Biochemist: The target is an SGNH/GDSL hydrolase family protein from Thermomonosporaceae. Its site is a largely hydrophobic helix near the N-terminus, together with a neighbouring patch from later in the chain.

The target sequence is: MKRPISFPHQLLRLLLAPVVLVQARRTARRSPRLDPASGAEHGVTAGTEPTFRFVLIGDSTAAGVGAPVHAEALPGFLAEALQGQLQRSVAWSVTGKRGATARRVVTDLVPALNGTDPDLVVITVGINDLIRRRSLEQWGADLTDLISTLRARYGNAEVIVAGMPPVHRFPAIPQPMRLVIGAQARAMDRIMREVAHANGAVHAPMDEAMASDRELFASDGIHPSSDGYRVWANDLAGLISPLTVQPAH

The starting minibinder, 71 residues long, is: DDDDEDEALLKAAAKAIKKAFKLIRENEPFTSDEERRELFYKIARKLRPLFKDEDDFEFFAYLLRMFLEVP

Here is the predicted structure of the unmutated complex.
């Protein structure tokens, strides 16, 4: 595998490590701990049959951290956006856990899935793999296992992996920490794109517009607010809508 | 206090950089993946005691691994 980060950047990241380690500690001490969203972890919109069904699975963003309820987080807003674009009823369910890595999603969350097979699986994972310092090789392997497991379980569903967030734009993260962590996040996103392509899934890169306004971030300066989830959901729906006009398997 | 712990971490990581580069220089040349991997683990073992917190060590070690081009 070609190395995703060039030698000059790797030297710089290493030399910055003392400052970045202190910054990471200070950020962790200062960040408020936000609760996961409450309310029903499933829903259905009004609209005509046949009902389009999706499952959202992943980490704190699937758990709706930053929003009060799932209806005002990623799954609710995605369902609304898809209803408008597809002109169909949209049913959704969400399974998310704060702190989940791709490995943890495979081992703990995927087995807990039940209900009617979906037309679409949306995966939100990666930031915790970054935080827990997974190697880029391990990240690729864990994500491959996650995608292939979901595709084996839901053979007729499209699988979408949401891209790594624009970490270099997070209000809570100072420089030079942004540079070091941002470089890592971009390298992980490139691997996510390659893994998705190799395994018949779709990589949905996150637009930097997600970080255009402080109001798109929750009070911790890291997770989306409800407004941030709405913007993100609209971007995802724009990507998903073209996929649903293709023949089913 | 938090400021004292932050200063200690800063000093530990700076010392780790100096020690890592000394060990890298002493073990040149290394060109194969296996040689780089062996060097990485040799260095990592010597650096571990410099860090109070395992997570801080693992972050530093991860950056070192990438610098040495260990897959």
């Amino acid at each position: 595998m070609k190395r995703p980060i060039s030698f000059p950047h790797q030297l710089l990241r290493l030399l910055l490590a003392p400052v970045v380690l202190v910054q990471a500690r200070r950020t962790a001490r200062r960040s408020p701990r936000l609760d996961p969203a409450s309310g029903a972890e499933h829903g259905v919109t009004a609209g005509t049959e046949p009902t389009f069904r999706f499952v959202l699975i992943g980490d704190s963003t699937a758990a709706g951290v930053g929003a009060p309820v799932h209806a005002e987080a990623l799954p609710g807003f995605l369902a609304e956006a898809l209803q408008g674009q597809l002109q169909r009823s949209v049913a959704w369910s969400v399974t998310g856990k704060r702190g989940a890595t791709a490995r943890r999603v495979v081992t703990d969350l995927v087995p807990a899935l039940n209900g009617t097979d979906p037309d679409l699986v949306v995966i939100t994972v990666g930031i915790n793999d970054l935080i827990r310092r997974r190697s880029l090789e391990q990240w690729g392997a864990d994500l491959t296992d996650l995608i292939s497991t979901l595709r084996a379980r839901y053979g007729n569903a499209e699988v979408i992996v949401a891209g790594m967030p624009p970490v270099h734009r997070f209000p809570a993260i100072p420089q030079p920490m942004r540079l070091v962590i941002g470089a890592q996040a971009r390298a992980m996103d490139r691997i996510m794109r390659e893994v998705a392509h190799a395994n018949g899934a779709v990589h949905a890169p996150m637009d930097e517009a997600m970080a255009s306004d402080r109001e798109l971030f929750a009070s911790d300066g890291i997770h989306p607010s409800s407004d941030g989830y709405r913007v993100w959901a609209n971007d995802l729906a724009g990507l998903i809508s073209p996929l649903t006009v293709q023949p089913a398997h | 206090d938090d400021d004292d712990e932050d200063e200690a971490l800063l000093k530990a990581a700076a010392k780790a950089i100096k020690k890592a580069f000394k060990l890298i220089r002493e073990n040149e040349p290394f060109t194969s993946d296996e040689e780089r991997r062996e060097l990485f683990y040799k260095i990592a073992r010597k650096l571990r005691p410099l860090f109070k917190d395992e997570d801080d060590f693992e972050f530093f070690a991860y950056l070192l691994r990438m610098f040495l081009e260990v897959p």

How do they fit together?

Structural biologist: Every structure and outcome here is computed, and none comes from a binding measurement. Binder helices 1 and 3 cover the target's nonpolar stretch from L11 to V22, while acidic binder residues pair with target R25, R26 and R29. Each mutant is compared with the parent sequence, meaning the best design so far.

Biochemist: What happens with L10→F in binder helix 1 and M66→Q in helix 3?

Structural biologist: L10 rests against target P18 and V22, while M66 only grazes target Q10. Predicted affinity increases, and both mutations enter the parent sequence. F10 adds target V19, and Q66 brushes target Q10 and L136. The larger ring plausibly covers more hydrophobic surface, but the two effects cannot be separated.

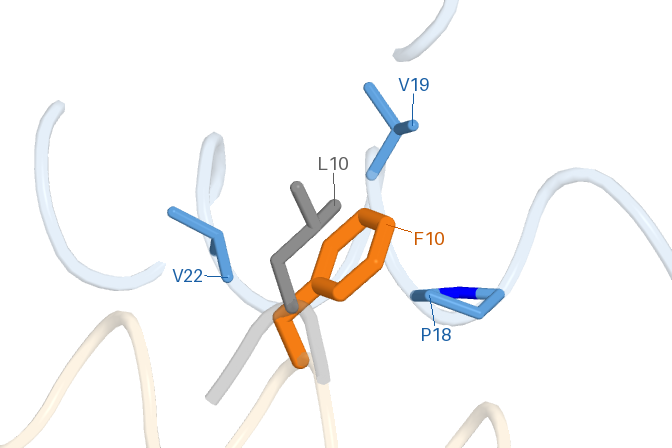
L10→F beside target P18, V19 and V22, with the old side chain gray, the new one orange and target residues blue. The close-ups each come from a single predicted structure, whose polar contacts are dashed; a bond that most other predictions lack is treated as absent in the text.

Biochemist: What about L63→N with R65→K, both in helix 3?

Structural biologist: L63 contacts target R13, L14 and A17, whereas R65 has no lasting partner. This mutant scores level with the parent sequence and is set aside. N63 retains only L14, and K65 stays free. Binder F59 and L64 pick up target A17 and L14, respectively, perhaps offsetting the loss.

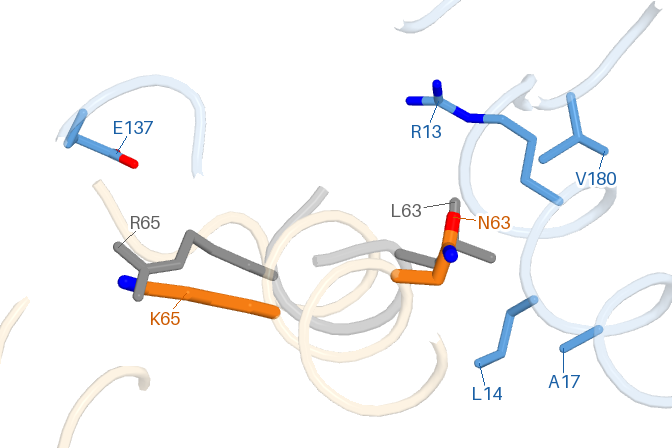
L63→N and R65→K with target R13, L14, A17, E137 and V180.

Biochemist: And D2→E with A13→S in helix 1?

Structural biologist: D2 forms a salt bridge with target R29, and A13 sits against target P18. Predicted affinity is essentially unchanged, so neither is kept. E2 and S13 have the same partners, probably because one preserves the charge and the other remains small.

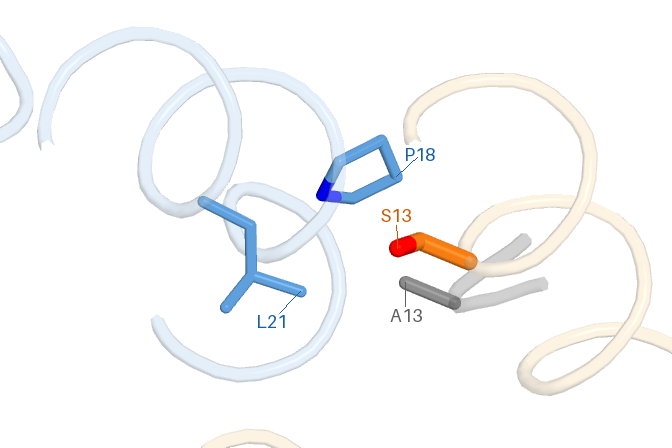
A13→S near target P18 and L21.

Biochemist: How does E28→A, in a loop, fare with L47→I in helix 2?

Structural biologist: E28 touches target K2, and L47 makes no consistent contact with the target. The mutant scores about the same, and the parent sequence stands. Neither new residue engages the target, suggesting that the K2 contact contributes little.

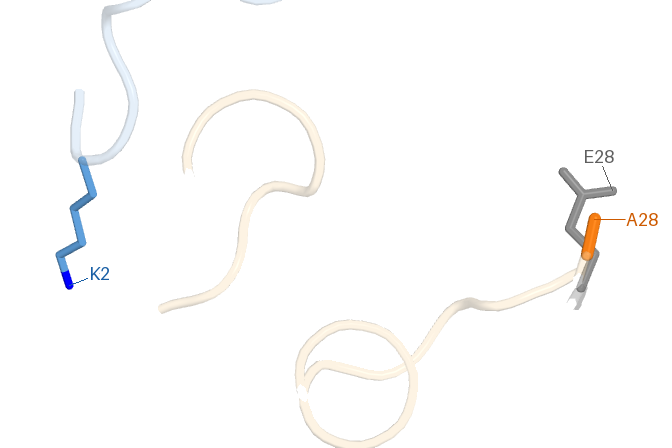
E28→A near target K2.

Biochemist: What does I17→L do by itself?

Structural biologist: I17, in helix 1, lies against target L15 and P18. Predicted affinity holds steady, so isoleucine stays. L17 also reaches target L14, as does binder L64, and binder L63 meets target V180. Despite these additions, the two isomers seem to serve equally well.

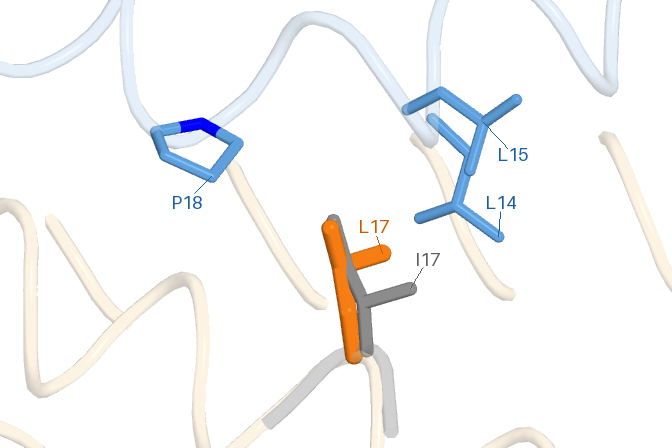
I17→L with target L14, L15 and P18.

Biochemist: Suppose L9→V in helix 1 is paired with F67→M in helix 3?

Structural biologist: L9 touches target L21, V22 and R25, and F67 covers target Q10, L11 and L14. The pair scores on a par with the parent sequence and is not adopted. The shorter V9 loses V22, while the flexible M67 adds target I5. These changes may cancel, or each may matter little.

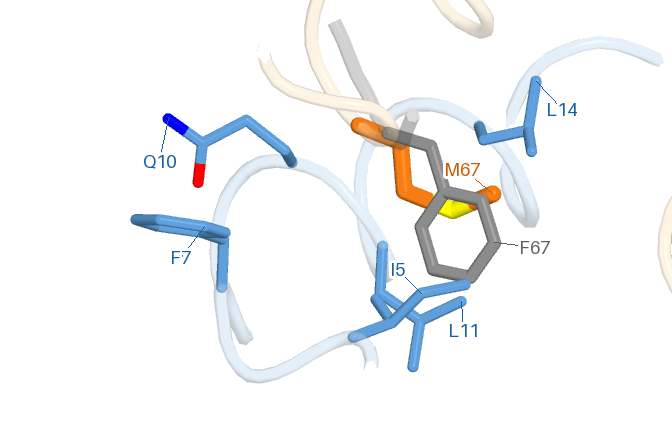
F67→M among target I5, F7, Q10, L11 and L14.

Biochemist: What comes of E69→N, in the binder's C-terminal tail?

Structural biologist: E69 has only glancing contact with target R3 and P4. There is no real shift in predicted affinity, and glutamate remains. N69 skims target P4 and S6, so the position appears too loosely engaged here for its charge to matter.

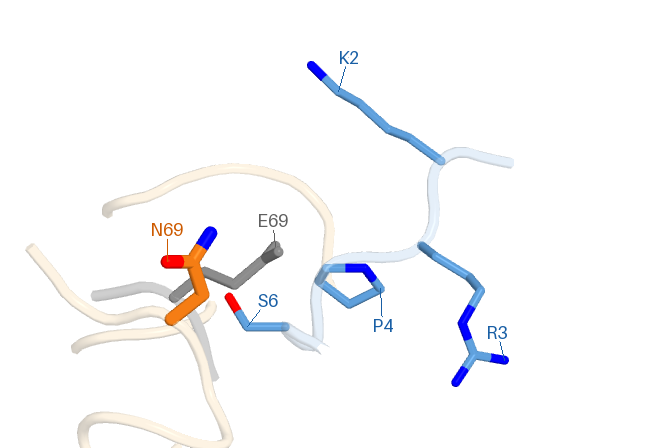
E69→N near target K2, R3, P4 and S6.

Biochemist: And I17→L together with Y62→M in helix 3?

Structural biologist: I17 contacts target L15 and P18, and in this parent sequence Y62 leans on target L136 and Q184. The mutant scores above it, so both mutations carry forward. L17 now touches target L14 and L15, and M62 lies along target R133 and Q184. Binder R37 also gains a salt bridge to target E137. Since I17→L alone is neutral, the gain probably comes from methionine or from the combination, with the slimmer side chain perhaps letting helix 3 settle differently.

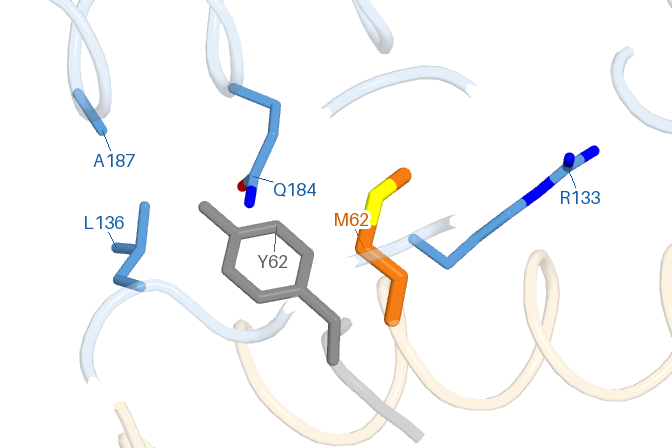
Y62→M with target R133, L136, Q184 and A187.

Biochemist: What about the adjacent mutation L63→I?

Structural biologist: L63 now sits against target L14, A17 and V180. With this single change, predicted affinity increases, and I63 joins the parent sequence. Its partners are the same, but binder F51 gains target L21, binder L17 gains target P18, and binder Q66 hydrogen-bonds to the backbone of target V180. Binder F60 loses target L14. Because asparagine is tolerated here in an earlier background, I suspect that isoleucine's branching adjusts the surrounding fit, and that hydrophobicity alone is not the explanation.

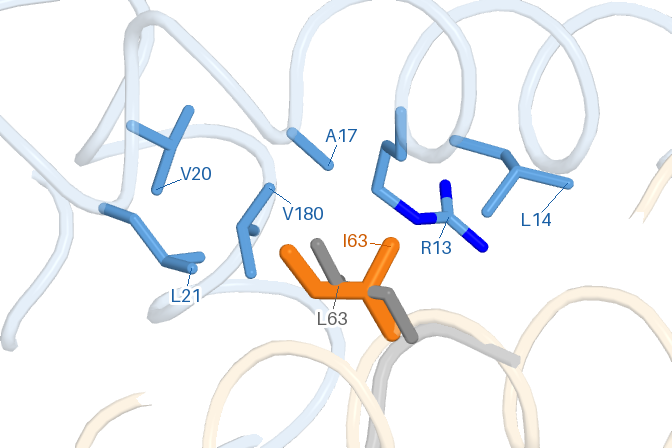
L63→I among target R13, L14, A17, V20, L21 and V180.

Biochemist: How do F10→D and M62→W fare together?

Structural biologist: F10 spans target P18, V19 and V22, and M62 touches target Q184. This mutant scores far below the parent sequence and is dropped. D10 hardly reaches its nonpolar neighbours, while W62 spreads over target L130, R133, I181 and Q184. A carboxylate is costly to strip of water and covers a hydrophobic patch poorly, which could explain the fall. The bulky tryptophan might also disturb the fit despite its added contacts, so neither takes the blame alone.

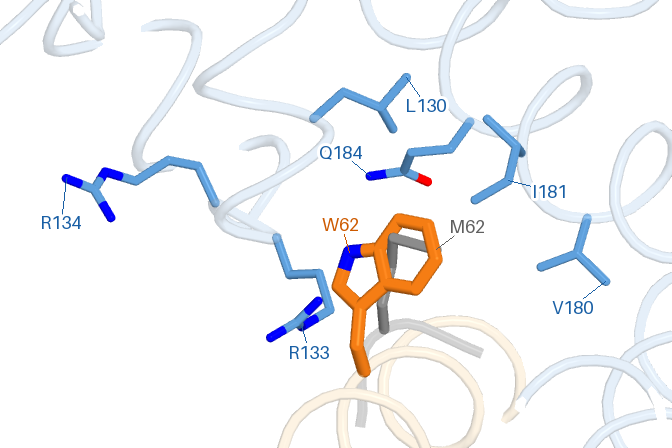
M62→W with target L130, R133, R134, V180, I181 and Q184.

Biochemist: What happens with D2→H, at the start of helix 1?

Structural biologist: D2 is still paired with target R29. Predicted affinity stays about where it is, and aspartate is retained. H2 touches R29 without the salt bridge. That ion pair seems dispensable, perhaps because water competes for it at the end of the helix.

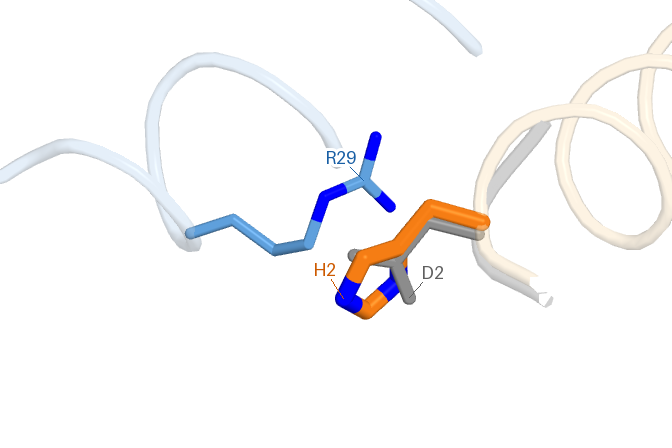
D2→H beside target R29.

Biochemist: And F59→Y in helix 3?

Structural biologist: F59 bridges both parts of the site, touching target V20, L21 and A24 as well as R133, V180 and I181. Predicted affinity decreases sharply, so phenylalanine stays. Y59 holds only L21 and R133, and binder L17 and F51 lose target P18 and L21, respectively. Tyrosine adds just a hydroxyl, so the likely reason is that this mostly nonpolar pocket cannot accommodate that group and the ring is displaced.

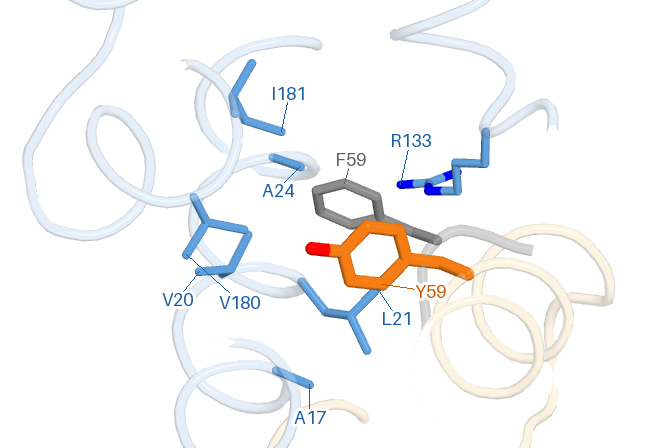
F59→Y among target A17, V20, L21, A24, R133, V180 and I181.

Biochemist: What about L17→I with F59→G?

Structural biologist: L17 contacts target L14, L15 and P18, and F59 occupies that same pocket. The combination scores below the parent sequence and is discarded. I17 keeps those partners, but G59 makes only faint contact with target L21 and R133. Given the earlier neutral exchange at position 17, glycine is the likelier cause, since it empties the pocket and tends to destabilize helices. The milder loss than with tyrosine hints that a vacancy costs less than a misfitting ring.

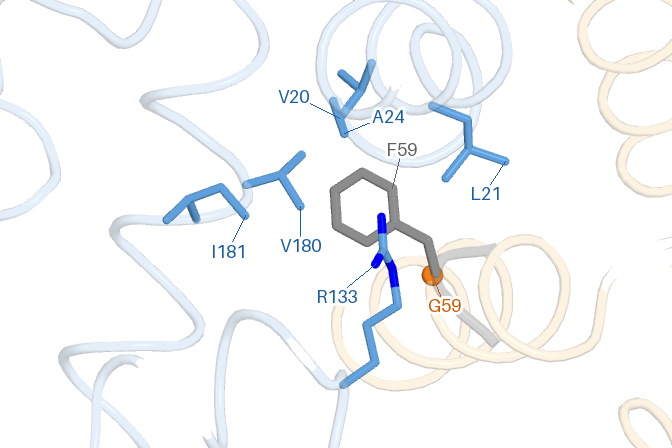
F59→G with target V20, L21, A24, R133, V180 and I181.

Biochemist: How does F10→Y compare with the parent sequence?

Structural biologist: F10 lies across target P18, V19 and V22. The two designs score alike, and F10 remains. Y10 covers the same residues, presumably with its hydroxyl toward water, an option that position 59 seems to lack.

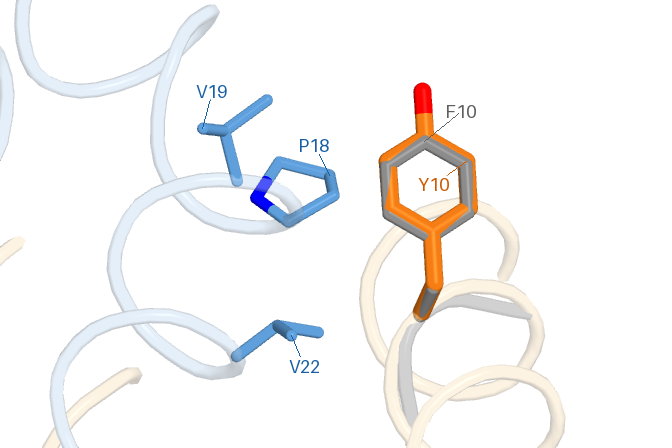
F10→Y beside target P18, V19 and V22.

Biochemist: What does L9→I do in helix 1?

Structural biologist: L9 meets target L21, V22 and R25. Predicted affinity is much the same, leaving the parent sequence intact. Like valine, I9 loses V22. Nearby salt bridges rearrange, with target R25 trading binder D6 for D53, and binder E5 pairing with target R29. The acidic partners may be able to substitute for one another.

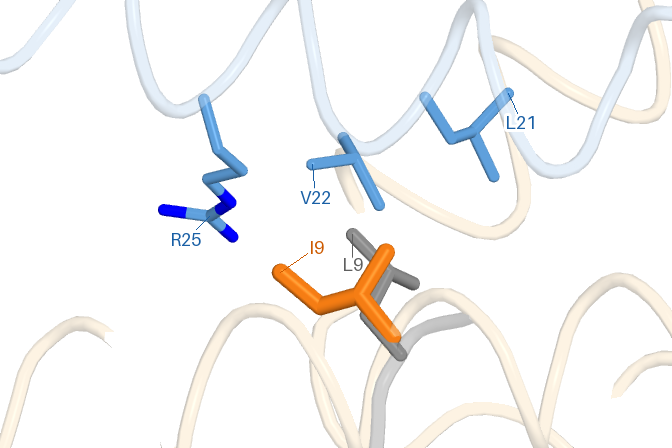
L9→I with target L21, V22 and R25.

Biochemist: And E5→D, in the same helix?

Structural biologist: E5 hydrogen-bonds through its backbone to target R25. The mutant scores neither clearly above nor below the parent sequence and is not kept. D5 preserves that bond, as one might expect when the side chain takes no part in it.

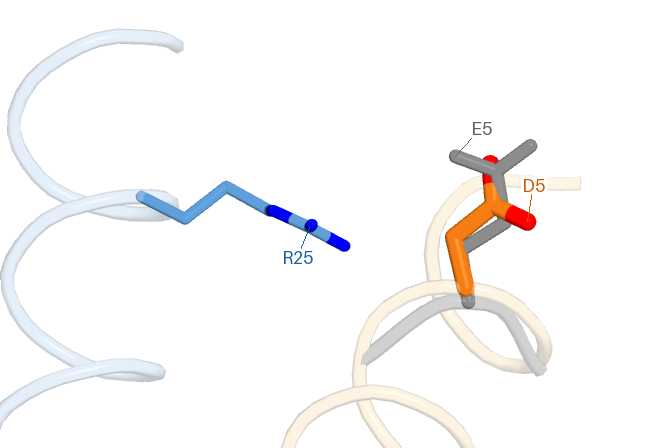
E5→D beside target R25.

Biochemist: Which design is best overall?

Structural biologist: It is the one carrying L10→F, I17→L, Y62→M, L63→I and M66→Q. It scores far above the starting design, and its interface is predicted with confidence.

Its sequence is: DDDDEDEALFKAAAKALKKAFKLIRENEPFTSDEERRELFYKIARKLRPLFKDEDDFEFFAMILRQFLEVP

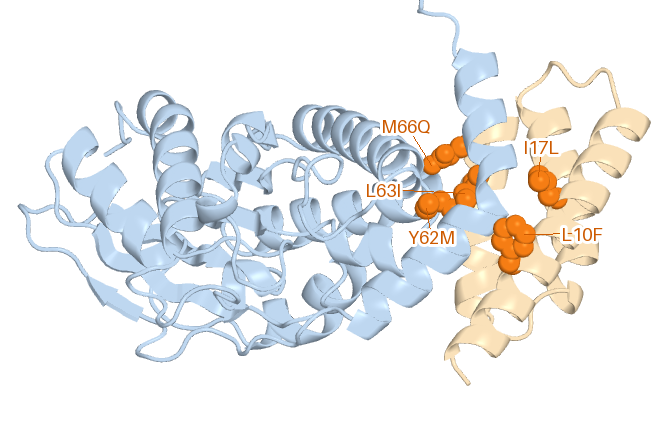
The whole final complex, with the target pale blue, the binder pale orange and side chains that differ from the start as orange spheres.

Biochemist: So what does this target want from a binder?

Structural biologist: The predictions favor a closely fitted hydrophobic face with polar edges. The clearest preferences are phenylalanine at binder position 59, between the target's N-terminal helix and its V180 and I181, and isoleucine at 63, against target L14, A17 and V180. Phenylalanine or tyrosine suits position 10, and leucine or isoleucine suits 17. Binder F21 and F67 cover target L11 and L14.

Methionine at 62 and glutamine at 66 are supported only as parts of paired mutations, though in the final model Q66 hydrogen-bonds to target R13 and Q184. Acidic binder residues complement target R25, R26 and R29, but individual salt bridges appear replaceable.

The predictions argue against tyrosine at 59, probably against glycine there, and against combining aspartate at 10 with tryptophan at 62. Extra contacts alone do not ensure higher predicted affinity, and the shape of the central side chains seems to matter more.